# An antibody Fv against a cyanobacterial HEPN domain

The binder covered a patch of helices and neighbouring loops on a HEPN domain-containing protein from Cyanophyceae, a surface mixing aromatic, polar and charged side chains. All structures and outcomes here were computed, and no experiment supports them.

Target sequence: MDKAKRTLVQFWLKKSQRDLTAAQKLAQELPDIAIYHCQQAAEKALKGFLVLHDTNPGDTHNINTLVRLASTFKPELAAVLKEAGYLSQYNQTYRYPMESTEDFNPTPGELKKADKLASDVYKNVIDSLPADITGN

Starting design: VH: QVQLVESGGGVVQPGRSLRLSCAASGFTFSDYQMHWVRQAPGKGLEWVALIGFDGGNKYYSDSVKGRFTISRDNSKNTLYLQLKSLRPDDTAVYYCVGRNFSFDEKGLYHWGQGTLVTVSS VL: DIQMTQSPSSLSASIGDRVTITCRASRHIDNDLNWYQHKPGRAPKLLIYEASMLAAGVPSRFSGSGSGTDFTFTISSLQPEDFATYYCQQNGLKGAAFGGGTKVDIK

Co-folded model of the target and the binder:
Amino acid sequence: MDKAKRTLVQFWLKKSQRDLTAAQKLAQELPDIAIYHCQQAAEKALKGFLVLHDTNPGDTHNINTLVRLASTFKPELAAVLKEAGYLSQYNQTYRYPMESTEDFNPTPGELKKADKLASDVYKNVIDSLPADITGN
Amino acid sequence: QVQLVESGGGVVQPGRSLRLSCAASGFTFSDYQMHWVRQAPGKGLEWVALIGFDGGNKYYSDSVKGRFTISRDNSKNTLYLQLKSLRPDDTAVYYCVGRNFSFDEKGLYHWGQGTLVTVSS
Amino acid sequence: DIQMTQSPSSLSASIGDRVTITCRASRHIDNDLNWYQHKPGRAPKLLIYEASMLAAGVPSRFSGSGSGTDFTFTISSLQPEDFATYYCQQNGLKGAAFGGGTKVDIK
């Protein structure tokens, strides 16, 4: 494996973990931003996995699309991450001002679910990568 | 087997209120985001409202904001829509819809058969 | 609210024809677009999800394509049971939006 590719995969995983940390730190004061970071953590972890497998997912932010692609290389991911698509709704790349002034304010239950799903994606991606990438 | 059964529709005068119910069975109701969708006679489908799985997050179309209230009771597997200040253009068949986010599920959306609300003087 | 512009509003076609329906979102929506078939007196039926994924049990003559703002739905060879109204639908965090619908009638 090219050392530049290994470094790029590790960079995606690092950014994913930083998103998980951001979500935890923001959970009480900025839950809408915290839950967005949960989606970003899952997206980045899966994109890092796909970089290892020379697969370009395009511009998608849809978690189920990313899990489907990843499962072509590791079929077990389809089953263990079957609920991760719930996170897709928290992607805010459609960041044009809404005509509505109504804010999204996730409940503690919504945020707890999103945190668990994002953490599960990160963990299962890490567990699916070679030890020379993860340092395990 | 998945079922969503709407009830509470009927004929009412403008300015009056109705409460619609949707009884759910055959799936874990508390895992689902729930919606109301309506279709006026001769018109297309119009999204009305959604409610998050735990009942906290509620959003409404502009056409019903301030007049309709969505709610759910997860202990009774029931979704509700309180329709207040009804207008003739609220006349429609109202559908209960459950949204599933599971990767490999069949039928990402479960639809009821609808209940008719007629608002006329 | 996101606006979904669907065209045409109606079309007439014969059995065996190729039918194409388009849908345009007012904002970039990635691949978060569904296609439904709706027949009078029945609940809408999901045909396509994530712009291009065929729902379970749906015949392969139905297909979808596109991403971002422009989406296409195709019936490759129209069958008698395909005369219906078809809707695109986008799901967002704070709501959903349907296209205006396309009524497919027998010529």

Numbering runs sequentially along each chain, without an antibody numbering scheme. Binder residues are marked heavy or light; unmarked residues are the target's. Each step modified the best design so far, called the template.

## The rim of the interface

Heavy F53→R + light N31→S was predicted to weaken binding greatly, and no reliable pose emerged. Heavy F53 had rested against Y86, G109, E110 and K113, while light N31 had hydrogen-bonded to T65. Either loss could have mattered.

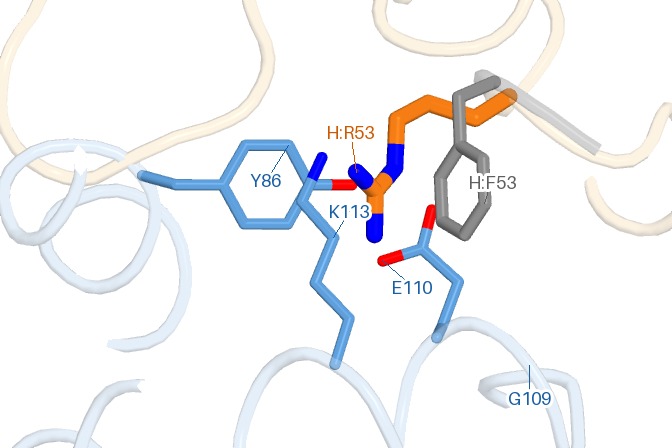
Heavy F53→R overlaid on the earlier pose near Y86, G109, E110 and K113, with the old side chain gray, the new orange and target residues blue. In every panel, a dashed line is a polar contact in that particular model; the discussion ignores those that don't recur across predictions.

With heavy D104→K + light D30→Y + light N31→P, the modelled interface deteriorated severely, leaving the placement uncertain. Heavy D104 had lacked stable contacts, and light D30 had only grazed H61 and N62. Proline cannot supply asparagine's hydrogen bond to T65 and may also have distorted the loop.

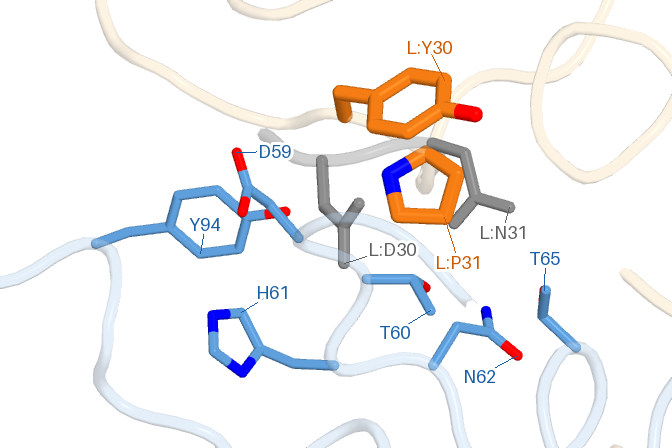
Light D30→Y + light N31→P overlaid on the earlier pose near T60, H61, N62 and T65.

Light R27→W + light L93→I left predicted binding about level, so the template stayed. Tryptophan kept contact with Y96 and exchanged a salt bridge to E99 for contact with P97 and a hydrogen bond to the R95 backbone. Isoleucine gave up leucine's packing against Q89, Y90 and F104, but its backbone bonded to Q92. Gains and losses perhaps cancelled.

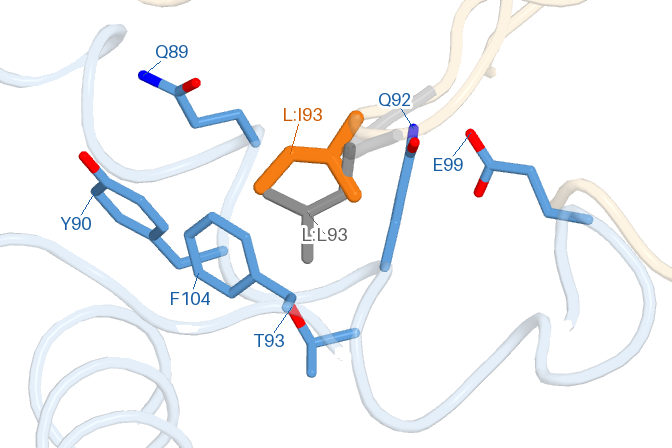
Light L93→I with Q89, Y90, Q92 and F104.

The variant heavy D31→Y + heavy Y59→R + light R27→L was predicted to bind far worse and could not be placed confidently. It removed the ring lying against E102 and F104, the salt bridge to E99, and an aspartate that skimmed K113. Their shares cannot be separated.

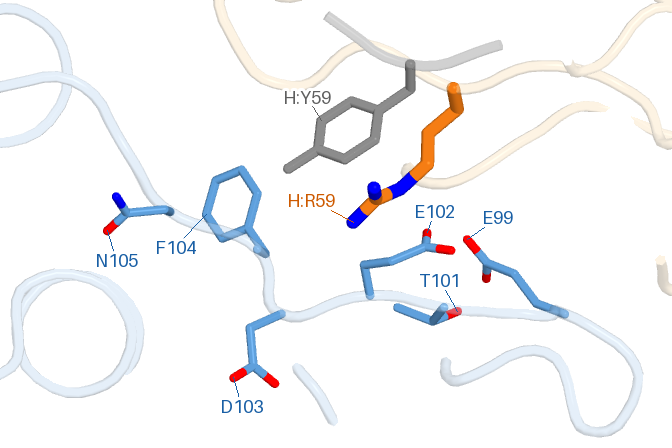
Heavy Y59→R with E102, D103 and F104.

Heavy D31→F + light D30→G also made the modelled interface deteriorate sharply, with no dependable pose. Both aspartates had been at the very fringe of the contact surface, so their contacts do not explain the result.

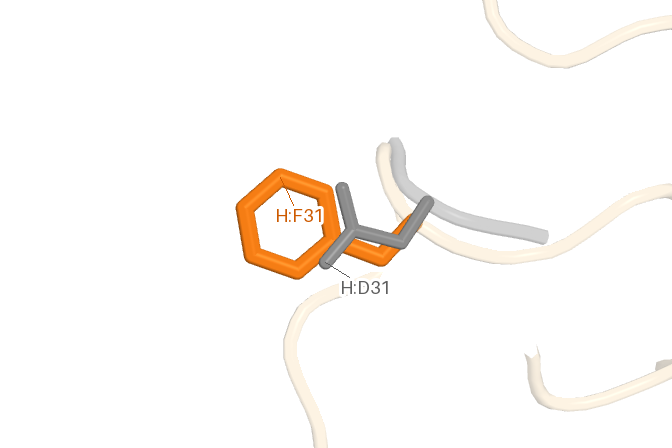
Heavy D31→F overlaid on the earlier pose, with no target residue near enough to draw.

## CDR-H3 and the helical face

Heavy F101→Y + heavy F103→L improved the modelled interface and became the template. Tyrosine kept the packing against G85, Y86 and Q89 and the backbone bond to N64. Leucine sat where phenylalanine had, among N64, V67, R68, A78 and K82, preserving the main-chain bond to K82. Heavy S102 gained a hydrogen bond to E83, while heavy N57 lost touch with F104. Since the changed residues kept their partners, a subtly better fit is only an inference.

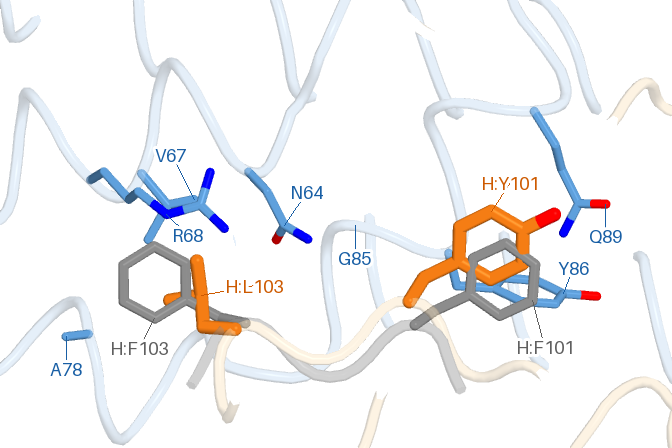
Heavy F101→Y + heavy F103→L with N64, V67, R68, Y86 and Q89.

## CDR-H2 around F104, T107 and E110

Heavy G52→R + heavy F53→E + heavy D54→E was predicted to strengthen binding, and all three changes were carried forward. Where glycine had offered nothing, arginine hydrogen-bonded to Q89 and Y90, lay against F104 and formed a salt bridge with E110. Heavy E54 kept the bond to T107 and reached G109, and heavy Q33 gained a bond to Q89. These additions plausibly outweighed losing the phenylalanine's packing and placing heavy E53 near the similarly charged E110.

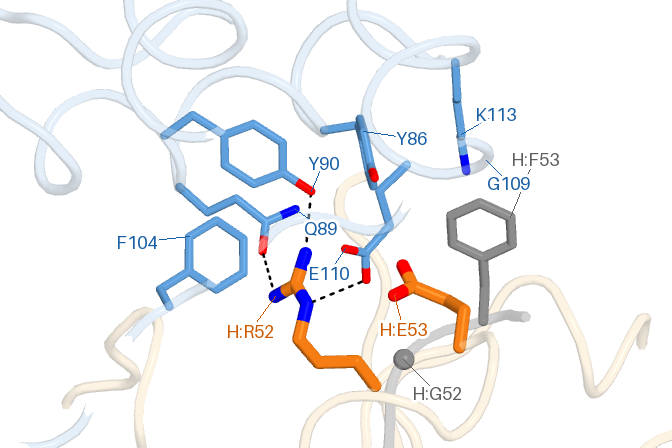
Heavy G52→R + heavy F53→E with Y86, Q89, Y90, F104 and E110.

After heavy N57→I + heavy Y59→F, predicted binding was essentially unchanged, and the template stood. Both replacements packed against F104, and isoleucine also met T107, but the hydrogen bonds to the N105 and D103 backbones disappeared. Nonpolar contact may have compensated for the lost polar groups.

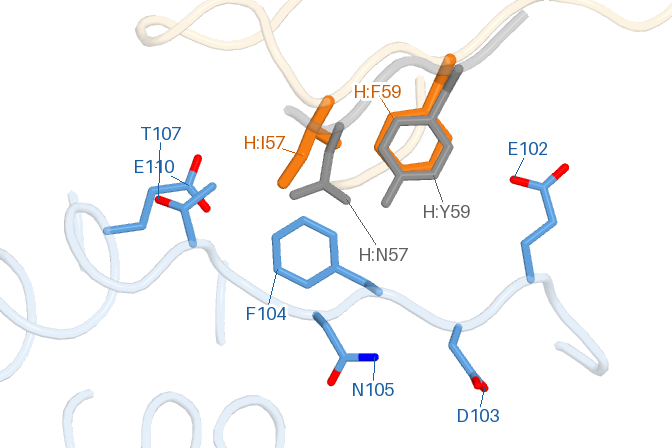
Heavy N57→I + heavy Y59→F with D103, F104, N105 and T107.

The design carrying heavy R52→H + heavy G56→V was predicted to bind better and took over as template. Histidine retained only the packing against F104, so arginine's salt bridge and hydrogen bonds were dispensable in this combination. Valine added contact with T107 where glycine had none, and heavy N57 picked up a bond to E110. Closer coverage of this loop may explain the gain.

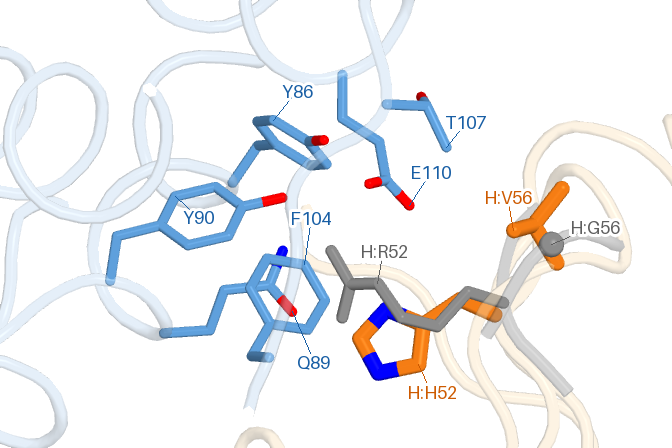
Heavy R52→H + heavy G56→V with Q89, F104, T107 and E110.

## Contacts across both chains

Heavy N57→V + light N31→H caused a large deterioration of the modelled interface. Valine still touched F104 but could not bond to the N105 backbone or E110, although heavy H52 now bonded to E110. Light H31 made no lasting contact, forfeiting asparagine's bonds to N62 and T65, and light D30 lost its bond to T60. Since isoleucine at heavy 57 had been tolerated in another pairing, the light change is the likelier cause, though it was not isolated.

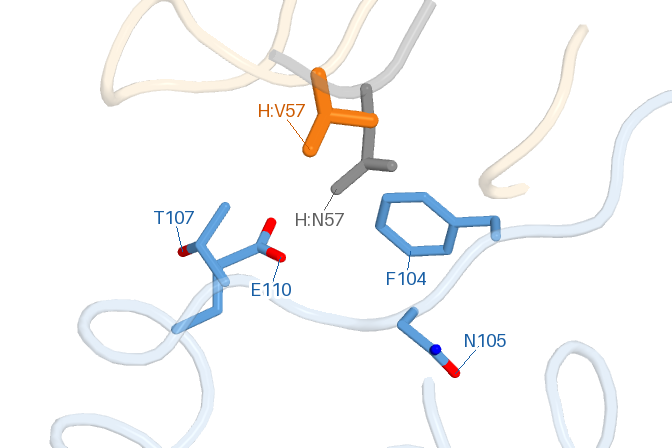
Heavy N57→V with F104, N105, T107 and E110.

Heavy Y101→D + light L93→Y was predicted to weaken binding substantially. Aspartate kept the backbone bond to N64 and contact with G85 but no longer covered Y86 or Q89. The bulkier light Y93 met S88 and Q89, abandoning Y90 and F104. The binder shifted, and heavy K65 lost its salt bridge to E102. Stripping packing from both aromatic patches probably unsettled the pose.

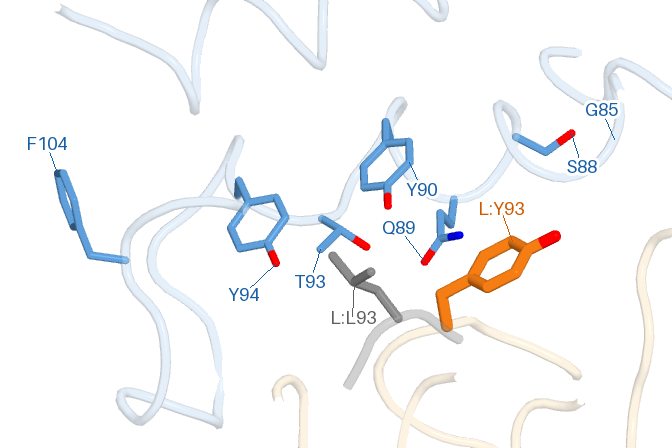
Light L93→Y with S88, Q89, Y90 and F104.

With heavy E54→Y + light D30→F + light L93→V, the design was predicted to bind much worse, and its position was unresolved. In the template, light D30 hydrogen-bonded to T60 and the backbones of H61 and N62, something a phenyl ring cannot do. The glutamate bonded to T107 and the leucine against Y90 and F104 were removed too, leaving several possible causes.

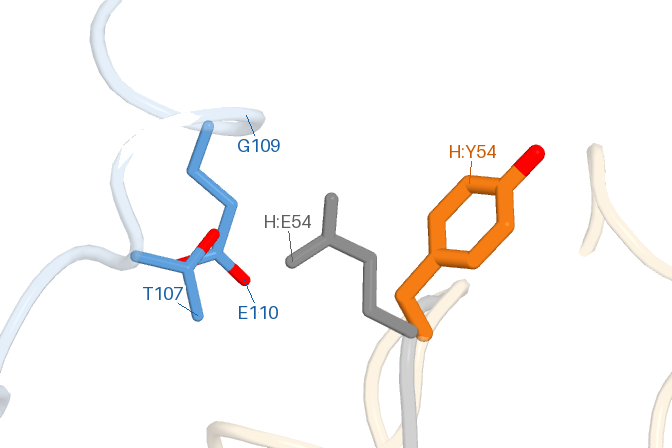
Heavy E54→Y overlaid on the earlier pose near T107, G109 and E110.

Heavy H52→G + heavy E54→D restored two starting residues, and the modelled interface deteriorated greatly. Glycine lost the contact with F104; the shorter aspartate still bonded to T107 but no longer packed against it. Heavy Q33 lost its bond to Q89, and light N31 its bond to N62. The loop may have needed the larger side chains once heavy F53 was gone.

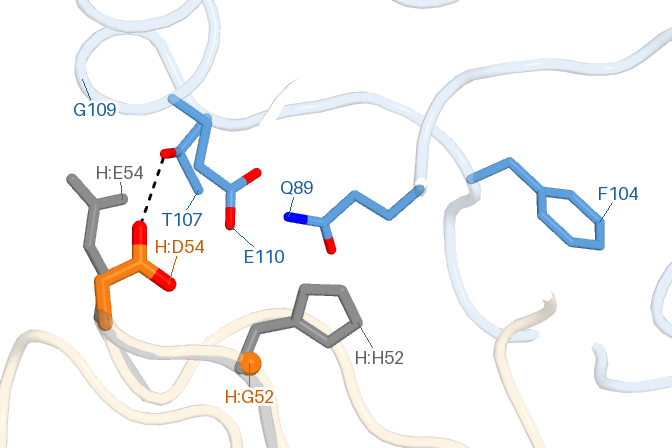
Heavy H52→G + heavy E54→D with F104, T107 and E110.

Heavy S102→L + light Y49→N + light L93→V was predicted to weaken binding. Leucine replaced a hydrogen bond to E83 with simple packing, a poor chemical match for a carboxylate. Light N49 lost tyrosine's slight contact with R68, and the shorter valine touched T93 and F104 but not Q89 or Y90. New contacts from heavy L103 to V67 and R68 apparently did not compensate.

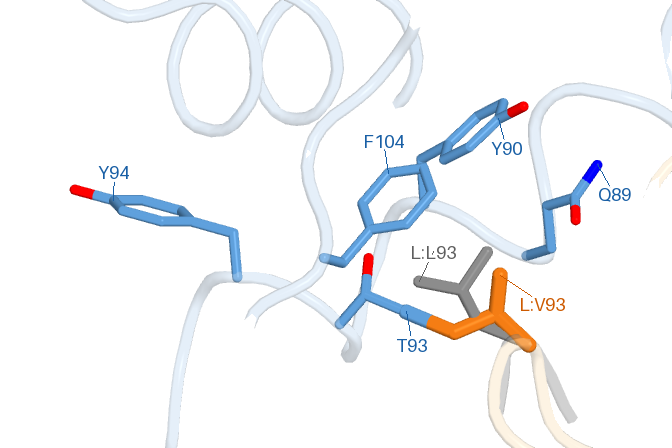
Light L93→V with Q89, Y90, T93 and F104.

## Heavy 54 to 59 and the E102–E110 stretch

The modelled interface deteriorated with heavy E54→K + heavy Y59→F. Lysine removed a like-charge pairing with E110, yet merely packed against it and lost the bond to T107. Phenylalanine kept F104 but dropped E102 and the D103 backbone bond, while heavy N57 let go of E110. The hydrogen bonds may have been worth more than the charge relief.

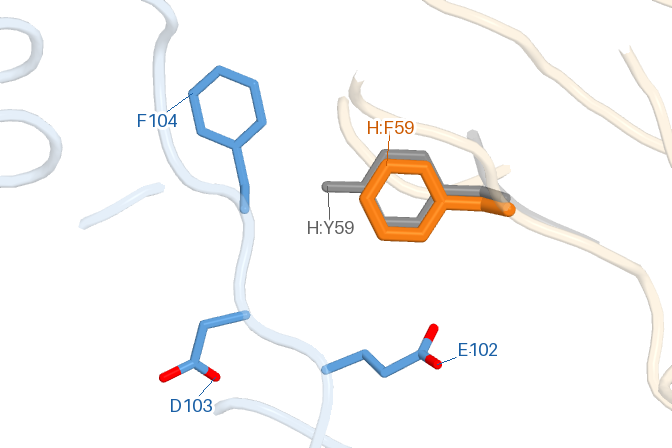
Heavy Y59→F with E102, D103 and F104.

Heavy N57→F + heavy Y59→R + light H28→Y gave a design predicted to bind worse. Phenylalanine preserved contact with F104 without asparagine's bonds to N105 and E110. Arginine found no steady partner despite the acidic residues nearby, giving up all of tyrosine's contacts. Light 28 only brushed D59 either way, which suggests the heavy changes mattered more.

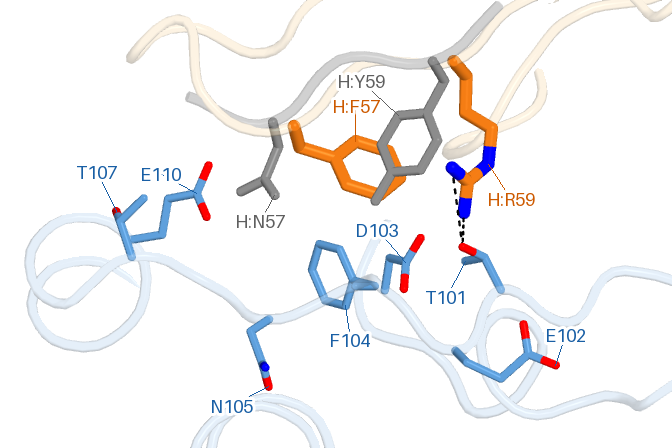
Heavy N57→F + heavy Y59→R with E102, D103, F104, N105 and E110.

## The whole interface

The best design combined heavy G52→H + F53→E + D54→E + G56→V + F101→Y + F103→L with the original light chain. It had a confidently modelled interface and was predicted to bind far better than the start.

Final design: VH: QVQLVESGGGVVQPGRSLRLSCAASGFTFSDYQMHWVRQAPGKGLEWVALIHEEGVNKYYSDSVKGRFTISRDNSKNTLYLQLKSLRPDDTAVYYCVGRNYSLDEKGLYHWGQGTLVTVSS VL: DIQMTQSPSSLSASIGDRVTITCRASRHIDNDLNWYQHKPGRAPKLLIYEASMLAAGVPSRFSGSGSGTDFTFTISSLQPEDFATYYCQQNGLKGAAFGGGTKVDIK

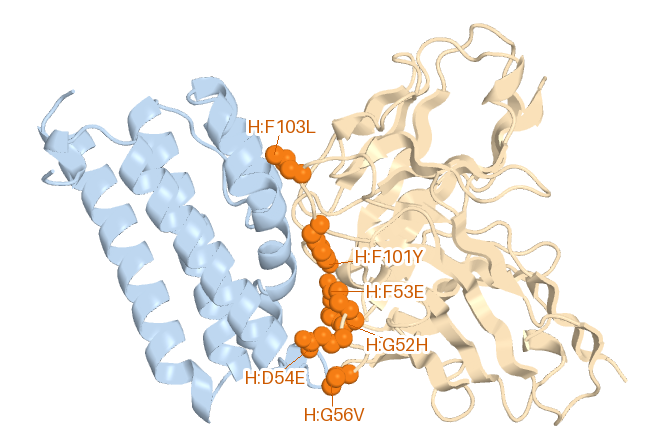
The final complex, with the target pale blue, the binder pale orange and side chains differing from the start as orange spheres.

Because changes came in groups, individual preferences remain inferences. On the helices, the predictions favor an aromatic ring at heavy 101 against Y86 and Q89, a hydrogen-bonding serine at heavy 102 for E83, and leucine at heavy 103 between R68 and K82. Around F104, they favor histidine at heavy 52, tyrosine at heavy 59 and leucine at light 93, with asparagine at heavy 57 bonding to N105 and E110. T107 suits glutamate at heavy 54 and valine at heavy 56. The T60–T65 stretch suits the small polar side chains of light D30 and N31, while heavy K65 and light E50 supply salt bridges to E102 and R68.

The predictions argue against replacing light D30 or N31, putting aromatics at heavy 31, or using valine or tyrosine at light 93. They also discourage adding positive charge just because the surface is acidic: variants with lysine at heavy 54 or arginine at heavy 53 or 59 all fared worse in the models, whereas close packing and specific hydrogen bonds coexisted with some like charge near E110.